# Tuning a nanobody against a DNA ligase D phosphoesterase domain

The starting design was a 118-residue nanobody (VHH), modelled against a DNA ligase D 3'-phosphoesterase domain-containing protein from Candidatus Aenigmatarchaeota archaeon. All structures and binding effects described here came from structure prediction, not from laboratory tests.

Target sequence: MPEKKKIFVVHDHRSKQHHFDFRLQWKGSLKSWAIPKKIDPKNLTSRKLAIPTENHPLSYASFQGTIQEGYGKGTVKIWDSGEWEPISLKENKWVFTLKGKRLKGTFVLVRFPAGWLFFKKKS

Starting nanobody: QVQLVETGGGLVQPGGSLKLSCAASGSSVTRYYMGWYRQAPGKQRELVATMNPKGNTLSEDSVKGRFTISRDNAKNTVYLQMNSLKPEDTAVYYCNAIRVGPYLQDYWGQGTQVTVSS

The two are predicted to dock like this:
């Protein structure tokens, strides 16, 4: 019943600098990573540095607007959203599908001691 | 808040080595994800290597085993040691500093040209 309702969202966060926040619904919250460099739909196989951030409530997935002060100050827009499905979830490597408007196919989040990398698998 | 100046680029023959320096001022390099990026003509800027605040490092697969990022905290300087250089390594190399705090801080140097040709 609730099994196929795993959502993802990519927030476009604009403050002094522009970055993306990649969020996956997991175990009742949004597991989140900041992606400081622009996600380019034409070059998704290039590995992007992803920096883990605090989980967010699920209701944040639909958030758009301006945060006036404090952590995350700036304008937030939904850049992409849709369903995600796990393929393999290991402690240091998550392989999954995205069914977004822009991000489609098989993606990887892999953890190294230095941080995480986000990229689309080559088919 | 942090200013970054790259030096050490130049012309080198295939198989040669170069060591790039990124001198930082205004803030300590240990507060940032420090990184080296490169941009070849007509291509997008791509990650080469990164170091987190604790000093753990990662090099991109295309340069793994050949390029090493390091830092000297006393000199507030980050380095890129480039060995076994190939013509496809020709690019402008940029130093980058990222900090995720109340807002994202993302600073770039002006770049240094590396040319690998015989």
């Amino acid at each position: 019943m609730p099994e196929k309702k795993k959502i993802f969202v990519v927030h476009d966060h604009r403050s002094k600098q522009h970055h993306f926040d990649f969020r996956l619904q997991w175990k009742g919250s949004l597991k989140s990573w900041a992606i400081p460099k622009k996600i380019d739909p034409k070059n998704l196989t290039s590995r992007k540095l992803a920096i883990p951030t605090e989980n967010h409530p699920l209701s944040y997935a639909s958030f758009q607007g301006t945060i006036q002060e404090g952590y995350g100050k700036g304008t937030v827009k939904i850049w992409d959203s849709g369903e995600w499905e796990p393929i393999s979830l290991k402690e240091n490597k998550w392989v999954f599908t995205l069914k977004g408007k822009r991000l489609k196919g098989t993606f990887v989040l892999v953890r190294f001691p230095a941080g995480w990398l986000f990229f689309k698998k080559k088919s | 808040q942090v200013q970054l100046v790259e030096t050490g680029g130049g012309l080198v023959q295939p198989g040669g080595s170069l060591k790039l320096s990124c001198a930082a001022s205004g803030s300590s390099v240990t507060r940032y994800y420090m990184g080296w990026y490169r941009q070849a003509p007509g291509k997008q800027r791509e990650l080469v290597a990164t170091m987190n605040p604790k000093g753990n490092t990662l090099s991109e697969d295309s340069v793994k085993g050949r390029f090493t990022i390091s830092r000297d905290n006393a000199k507030n300087t980050v380095y890129l040691q480039m060995n076994s250089l190939k013509p496809e390594d020709t690019a402008v190399y940029y130093c980058n500093a990222i900090r995720v705090g109340p807002y994202l801080q993302d600073y770039w140097g002006q770049g240094t040209q590396v040319t690998v040709s015989s």

Residues are numbered sequentially along each chain, not by an antibody scheme, and mutations always belong to the binder.

The nanobody used both its loops and its framework. In CDR1, Y33 rested on target L49 and I51. In CDR2, N52, N56 and L58 covered the target's stretch from F112 to L117. In CDR3, I98, V100 and L104 lay across target P36, I51 and H19. Target K37 was surrounded by binder Y37, N96, D106 and W108. Framework Q44 hydrogen-bonded to target D40 and N43, while framework D61 formed a salt bridge with target R47.

Each trial was compared with the parent sequence, meaning the best design up to that point.

## Side chains along CDR2 and CDR3

Trial 1 checked L58V+L104I in silico, and it looked like a downgrade. I104 kept leucine's contacts with target H19 and P36. The shorter V58 still met target F112 but no longer reached L117, and binder N56 came away from target A114. Thinner hydrophobic packing by CDR2 was a plausible cause. The starting design remained the parent.

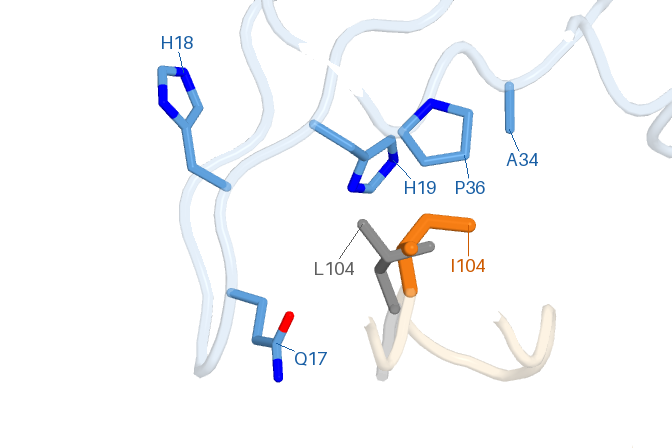
L104I near target H19, A34 and P36, with the old side chain gray, the new one orange and target residues blue. Each close-up shows one of several predicted models, with close polar atoms joined by dashes; the text follows the consensus of the predictions, so the two can differ.

Trial 2 examined T57L+Y103A, and predicted binding was diminished. Position 57 only grazed target A114 as either residue, while position 103 traded a faint touch on target S15 for one on Y71. Such marginal contacts did not explain the loss.

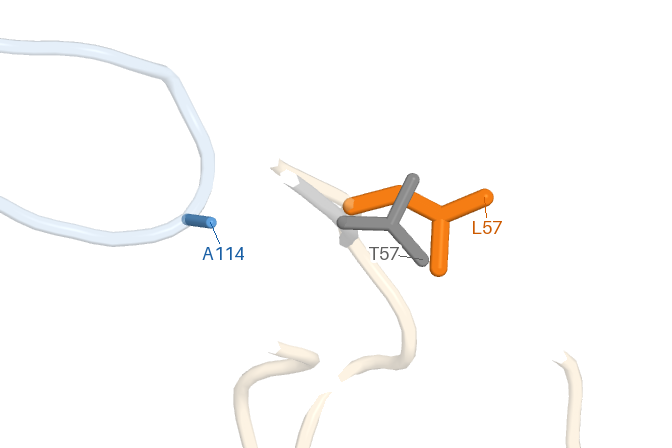
T57L beside target A114.

In trial 3, the binder with N96Y+I98D+D106P was a far weaker predicted hit than the parent. The mutations removed N96's hydrogen bond to target K37, I98's packing on P36, and D106's salt bridge with K37. Proline also lacks the backbone NH that can donate a hydrogen bond. No reliable pose emerged, perhaps because so much support around the lysine went at once.

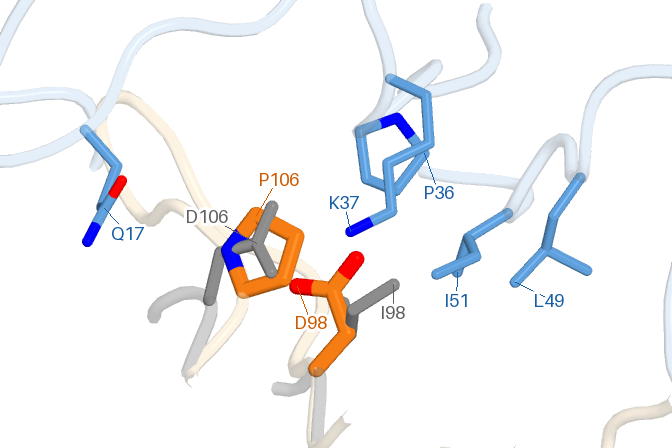
I98D and D106P near target Q17, P36 and K37, with the variant laid onto the parent's pose.

Trial 4 set I98M+V100L against the parent, and the variant was predicted to bind far more weakly. I98 had lain against target P36 and V100 against I51, but the variant could not be placed with confidence. Both replacements were hydrophobic, so shape was a likelier problem than polarity.

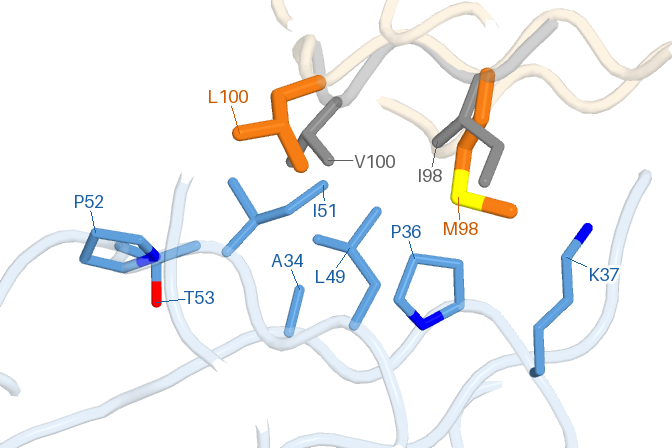
I98M and V100L near target P36 and I51, with the variant laid onto the parent's pose.

## CDR2 at the F112 patch, with changes in CDR3

Trial 5 checked L58I+L104I in silico, and it looked like a wash, leaving the parent unchanged. I58 kept target F112 and L117 and added A114, while I104 held H19 but lost P36. This variant differed from trial 1 only at position 58, so isoleucine suited that site better than valine, probably through its longer reach.

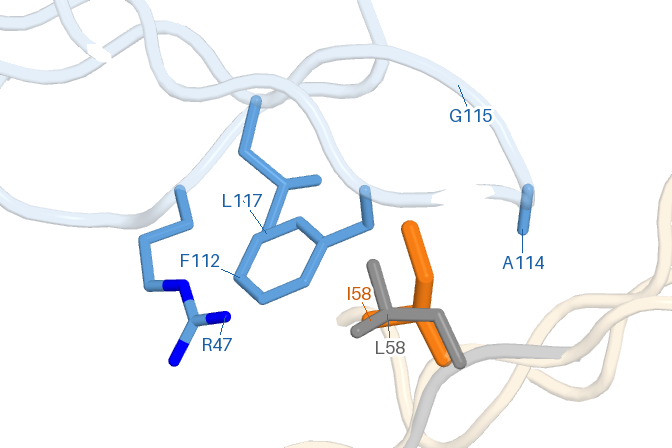
L58I among target F112, A114 and L117.

Trial 6 examined N56T+T57S+D106E, and modelled binding was greatly diminished. N56 had hydrogen-bonded to the backbone of target P113, T57 had brushed A114, and D106 had engaged Q17 and K37. The new complex was too uncertain to interpret. Glutamate kept the charge but lengthened the side chain, which may have mattered, although the CDR2 changes could equally have been responsible.

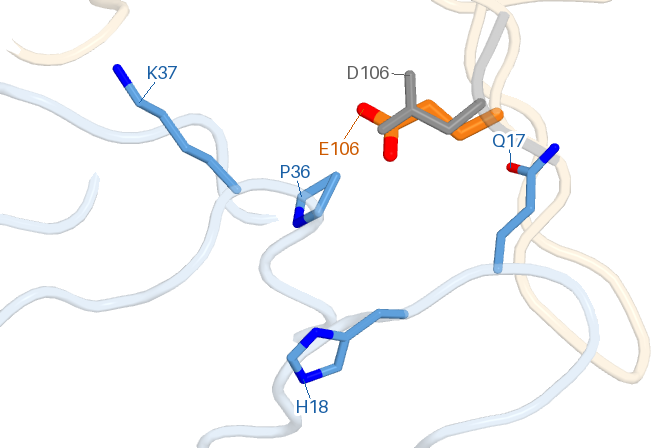
D106E near target Q17 and K37.

In trial 7, the binder with S59W+L104I was a stronger predicted hit than the parent. S59 had made no lasting contact, whereas W59 set its broad ring against target F112, and neighboring L58 picked up target A114. I104 held only target H19. The added aromatic packing was the likelier source of the gain, though it was not tested alone. This variant became the parent sequence.

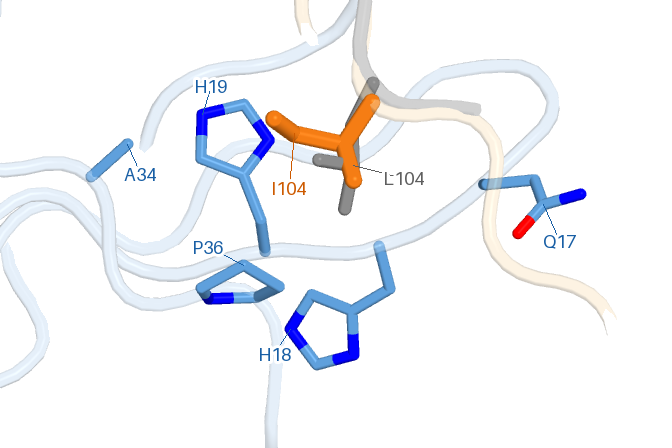
L104I near target H18, H19 and P36.

Trial 8 set N56G+V100L against that parent, and the variant was predicted to bind tighter. G56 gave up most of asparagine's packing on target P113 and A114, but binder T57 gained a backbone-to-backbone hydrogen bond with A114. Glycine's flexibility may have let the loop settle closer. Binder L58 exchanged target A114 for W116, L100 stayed on target I51, and I104 regained target P36.

Both mutations were carried forward. Since leucine was accepted at position 100 here, I98M became the stronger suspect in trial 4, although the backgrounds differed.

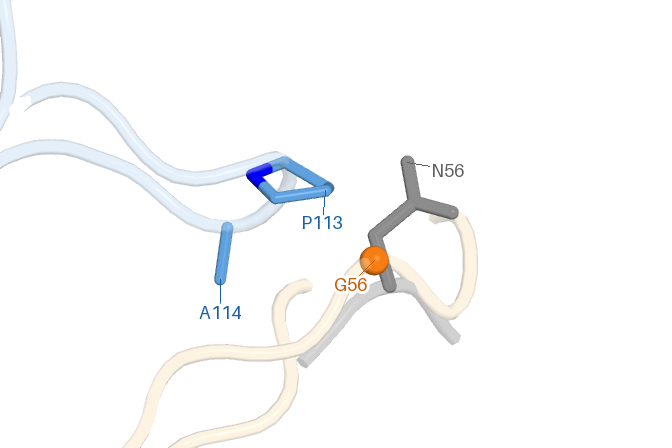
N56G beside target P113 and A114.

Trial 9 checked N52Y+N96G in silico, and it looked like a major downgrade. N52 had hydrogen-bonded to the backbone of target P113 and rested on A114, while N96 had hydrogen-bonded to K37. A bulky ring and a glycine were unlikely to reproduce those short polar links, and the prediction found no dependable pose.

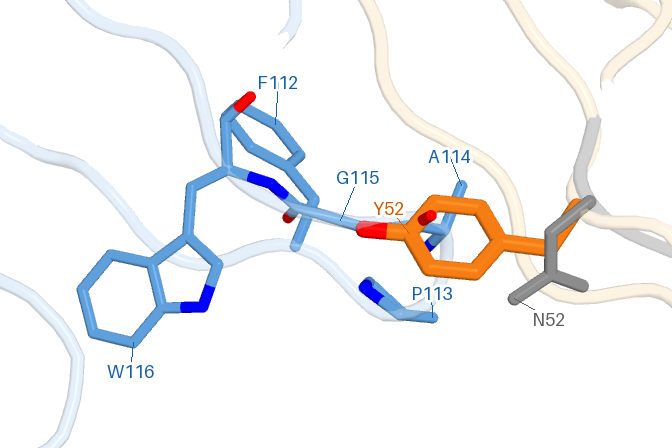
N52Y near target P113 and A114, with the variant laid onto the parent's pose.

Trial 10 examined L58R+I98D, and predicted binding was sharply diminished. L58 had packed against target F112, G115, W116 and L117, and I98 against P36. The nanobody now adopted a different pose, with R58 meeting target E54 and H56, and D98 meeting target K31 and N55. Both formed salt bridges, but these apparently could not make up for abandoning the hydrophobic patches.

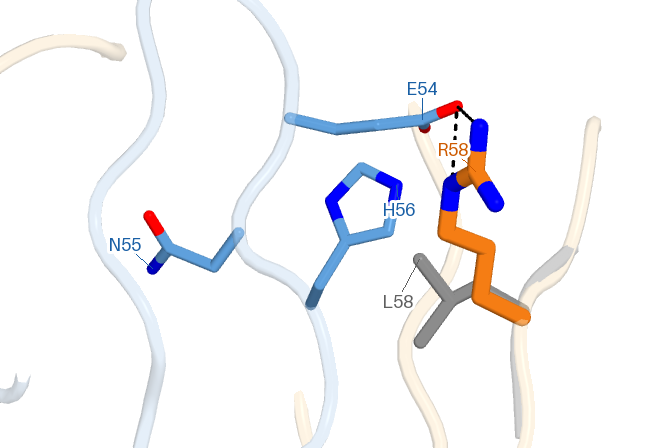
L58R near target E54, N55 and H56, with the parent laid onto the new pose.

## The three loops, from target H19 to L117

In trial 11, the binder with R31S+G101A+I104F was a stronger predicted hit than the parent. Position 31 had no stable target contact before or after. A101 packed against target Y71 in place of glycine's backbone hydrogen bond, and binder P102 lost its backbone bond to target G72. F104 covered target Q17 and H18 as well as the H19 and P36 that isoleucine had reached. Binder L47 also gained target L49, and L100 gained target A34.

Broader packing probably outweighed the lost hydrogen bonds, though no single mutation could be credited. All three entered the parent sequence.

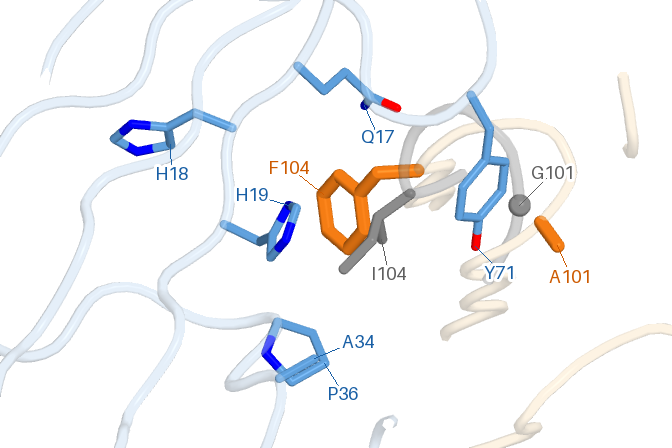
I104F and G101A near target Q17, H18, H19, P36 and Y71.

Trial 12 set N52L+L58I+F104H against this parent, and the variant was predicted to bind far more weakly, with no trustworthy pose. L52 could not supply asparagine's hydrogen bond to target P113, and H104 offered a smaller, more polar ring to the surface around H19. Isoleucine had been tolerated on the target's F112 patch in trial 5, which made L58I the less likely culprit.

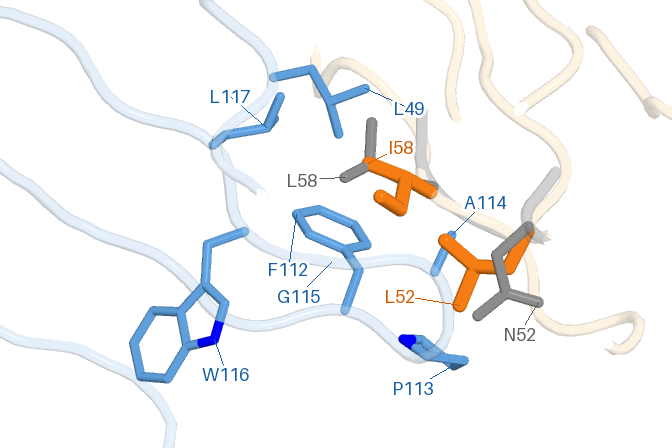
L58I and N52L near target F112, P113 and L117, with the variant laid onto the parent's pose.

Trial 13 checked G56L+L58Y in silico, and it looked like a large downgrade. L56 packed on target P113, which glycine had only skimmed, while Y58 kept F112 and L117 but lost G115 and W116. Binder T57 lost its backbone bond to target A114, and W59 left target F112. Binder Y33 took over from L47 on target L49. The extra bulk seemed to have pushed CDR2 out of its close fit.

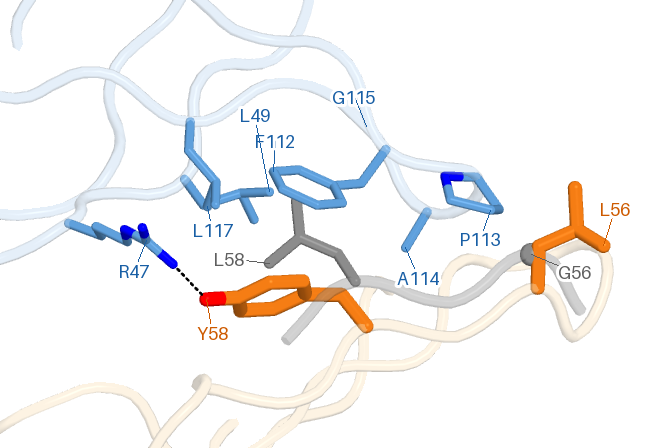
L58Y and G56L near target F112, P113, A114 and L117.

Trial 14 examined Y33D+Y103E, and computed binding was greatly diminished. Y33 had rested on target I51, whereas Y103 had only grazed Y71. The variant's placement was unresolved, but swapping a ring for a charge beside a hydrophobic isoleucine was a plausible cause.

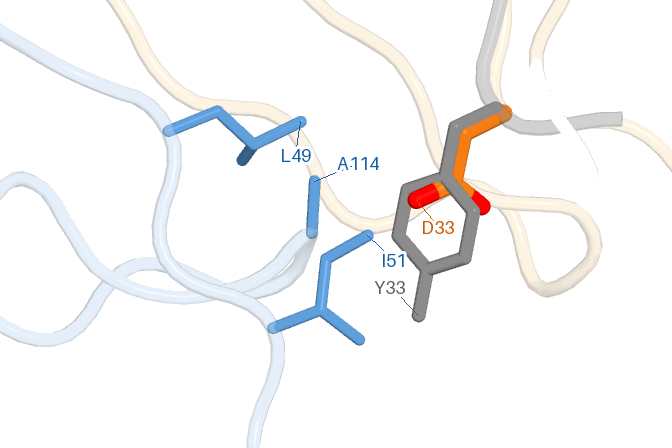
Y33D near target L49 and I51, with the variant laid onto the parent's pose.

In trial 15, the binder with G56Q+L100N was a far weaker predicted hit than the parent. Glutamine added bulk beside target P113 and A114, and asparagine put a polar amide where leucine had met A34 and I51. Either could have spoiled the fit, and no credible pose was available to tell them apart.

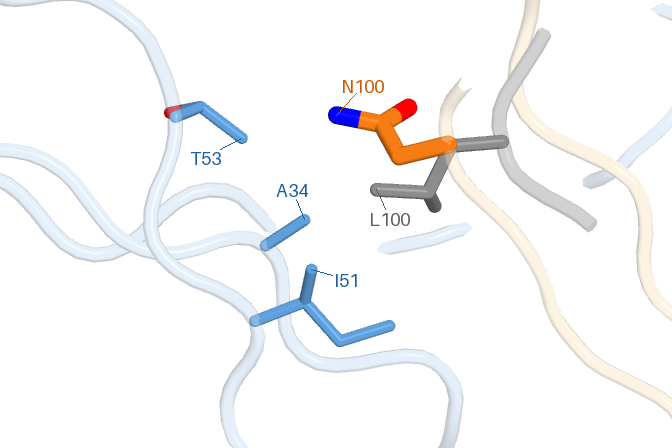
L100N near target A34, I51 and T53.

Trial 16 set P102V+D106N against the parent, and the variant was predicted to bind far more weakly. P102 had only brushed target Y71, though its rigidity may have shaped CDR3. D106 had engaged target Q17 and K37, and neutral asparagine could not keep the salt bridge to the lysine. This variant also lacked a reliable pose.

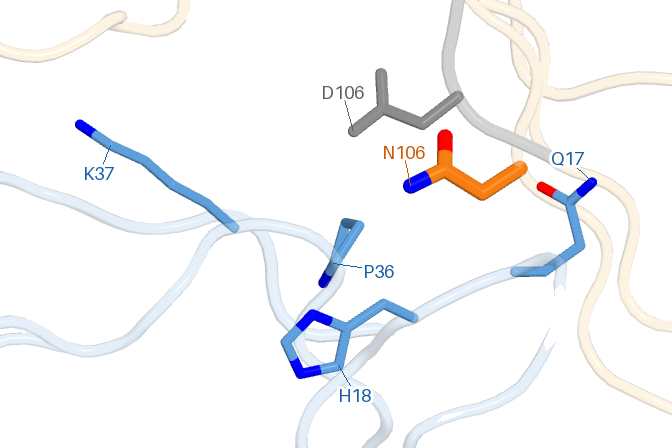
D106N near target Q17 and K37.

Trial 17 checked W59F+P102L in silico, and it looked like a downgrade. The smaller F59 scarcely reached target F112, and binder E60 lost contact with target R47. L102 packed against target G70, where proline had lightly touched Y71, but that apparently did not compensate.

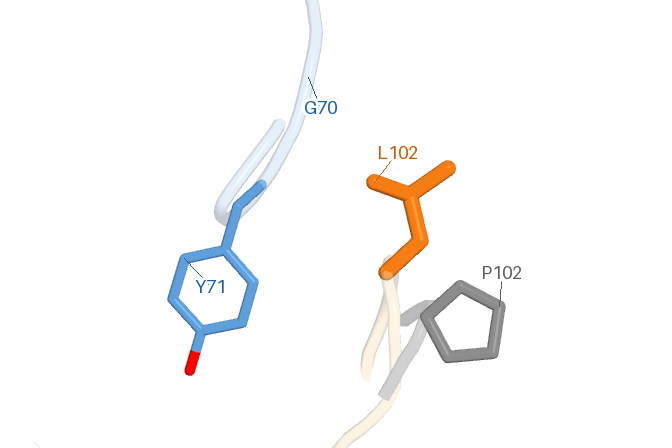
P102L beside target G70 and Y71.

Trial 18 examined L58H+L100Y, and predicted binding was steeply diminished. The leucines had fitted against the target's F112 patch and its A34 and I51, respectively. Rigid, more polar rings may have suited those surfaces poorly, though the pose was too uncertain to show how.

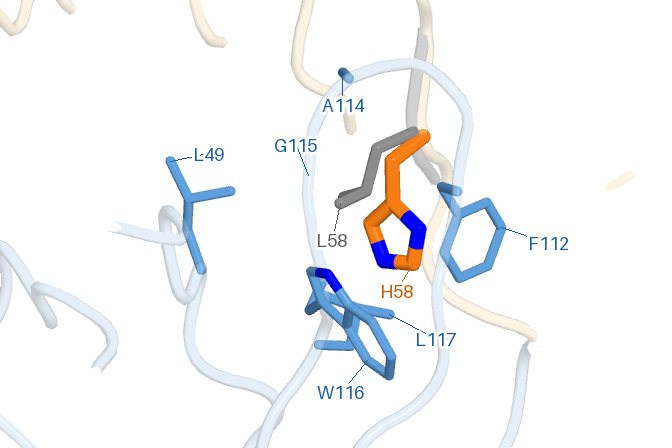
L58H near target F112, W116 and L117, with the variant laid onto the parent's pose.

## What this target wants from a binder

The best design came from trial 11 and carried R31S+N56G+S59W+V100L+G101A+L104F relative to the start. It was predicted to bind far better than the starting design, with a confidently modelled interface.

Final nanobody: QVQLVETGGGLVQPGGSLKLSCAASGSSVTSYYMGWYRQAPGKQRELVATMNPKGGTLWEDSVKGRFTISRDNAKNTVYLQMNSLKPEDTAVYYCNAIRLAPYFQDYWGQGTQVTVSS

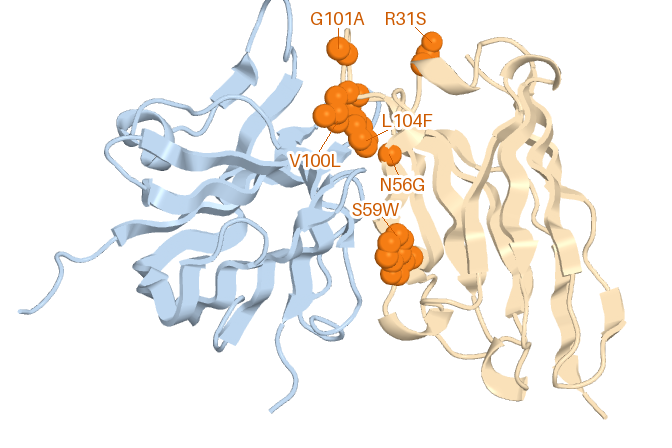
The final complex, with the target pale blue, the binder pale orange and side chains that differ from the start as orange spheres.

Because mutations were tested in groups, most single-position preferences remain inferences. In CDR2, the predictions favored leucine at 58 and tryptophan at 59 against the target's F112 patch. They also favored asparagine at 52, bonding to the backbone of target P113, and glycine at 56, with binder T57 close to target A114.

Elsewhere they favored well-fitted hydrophobic and aromatic side chains: Y33 and L100 on target I51, I98 on target P36, A101 on target Y71, and F104 across target Q17, H18, H19 and P36. Target K37 was best served by binder N96 and D106, flanked by Y37 and W108. The framework links from Q44 to target D40 and N43, and from D61 to target R47, were present in both the starting and final designs but were never tested.

The predictions argued against charge at binder positions 33, 58 and 98, polar replacements at 100, and bulk at 52 and 56. They also disfavored shrinking 58 or 59, and every variant that disturbed the partners of target K37.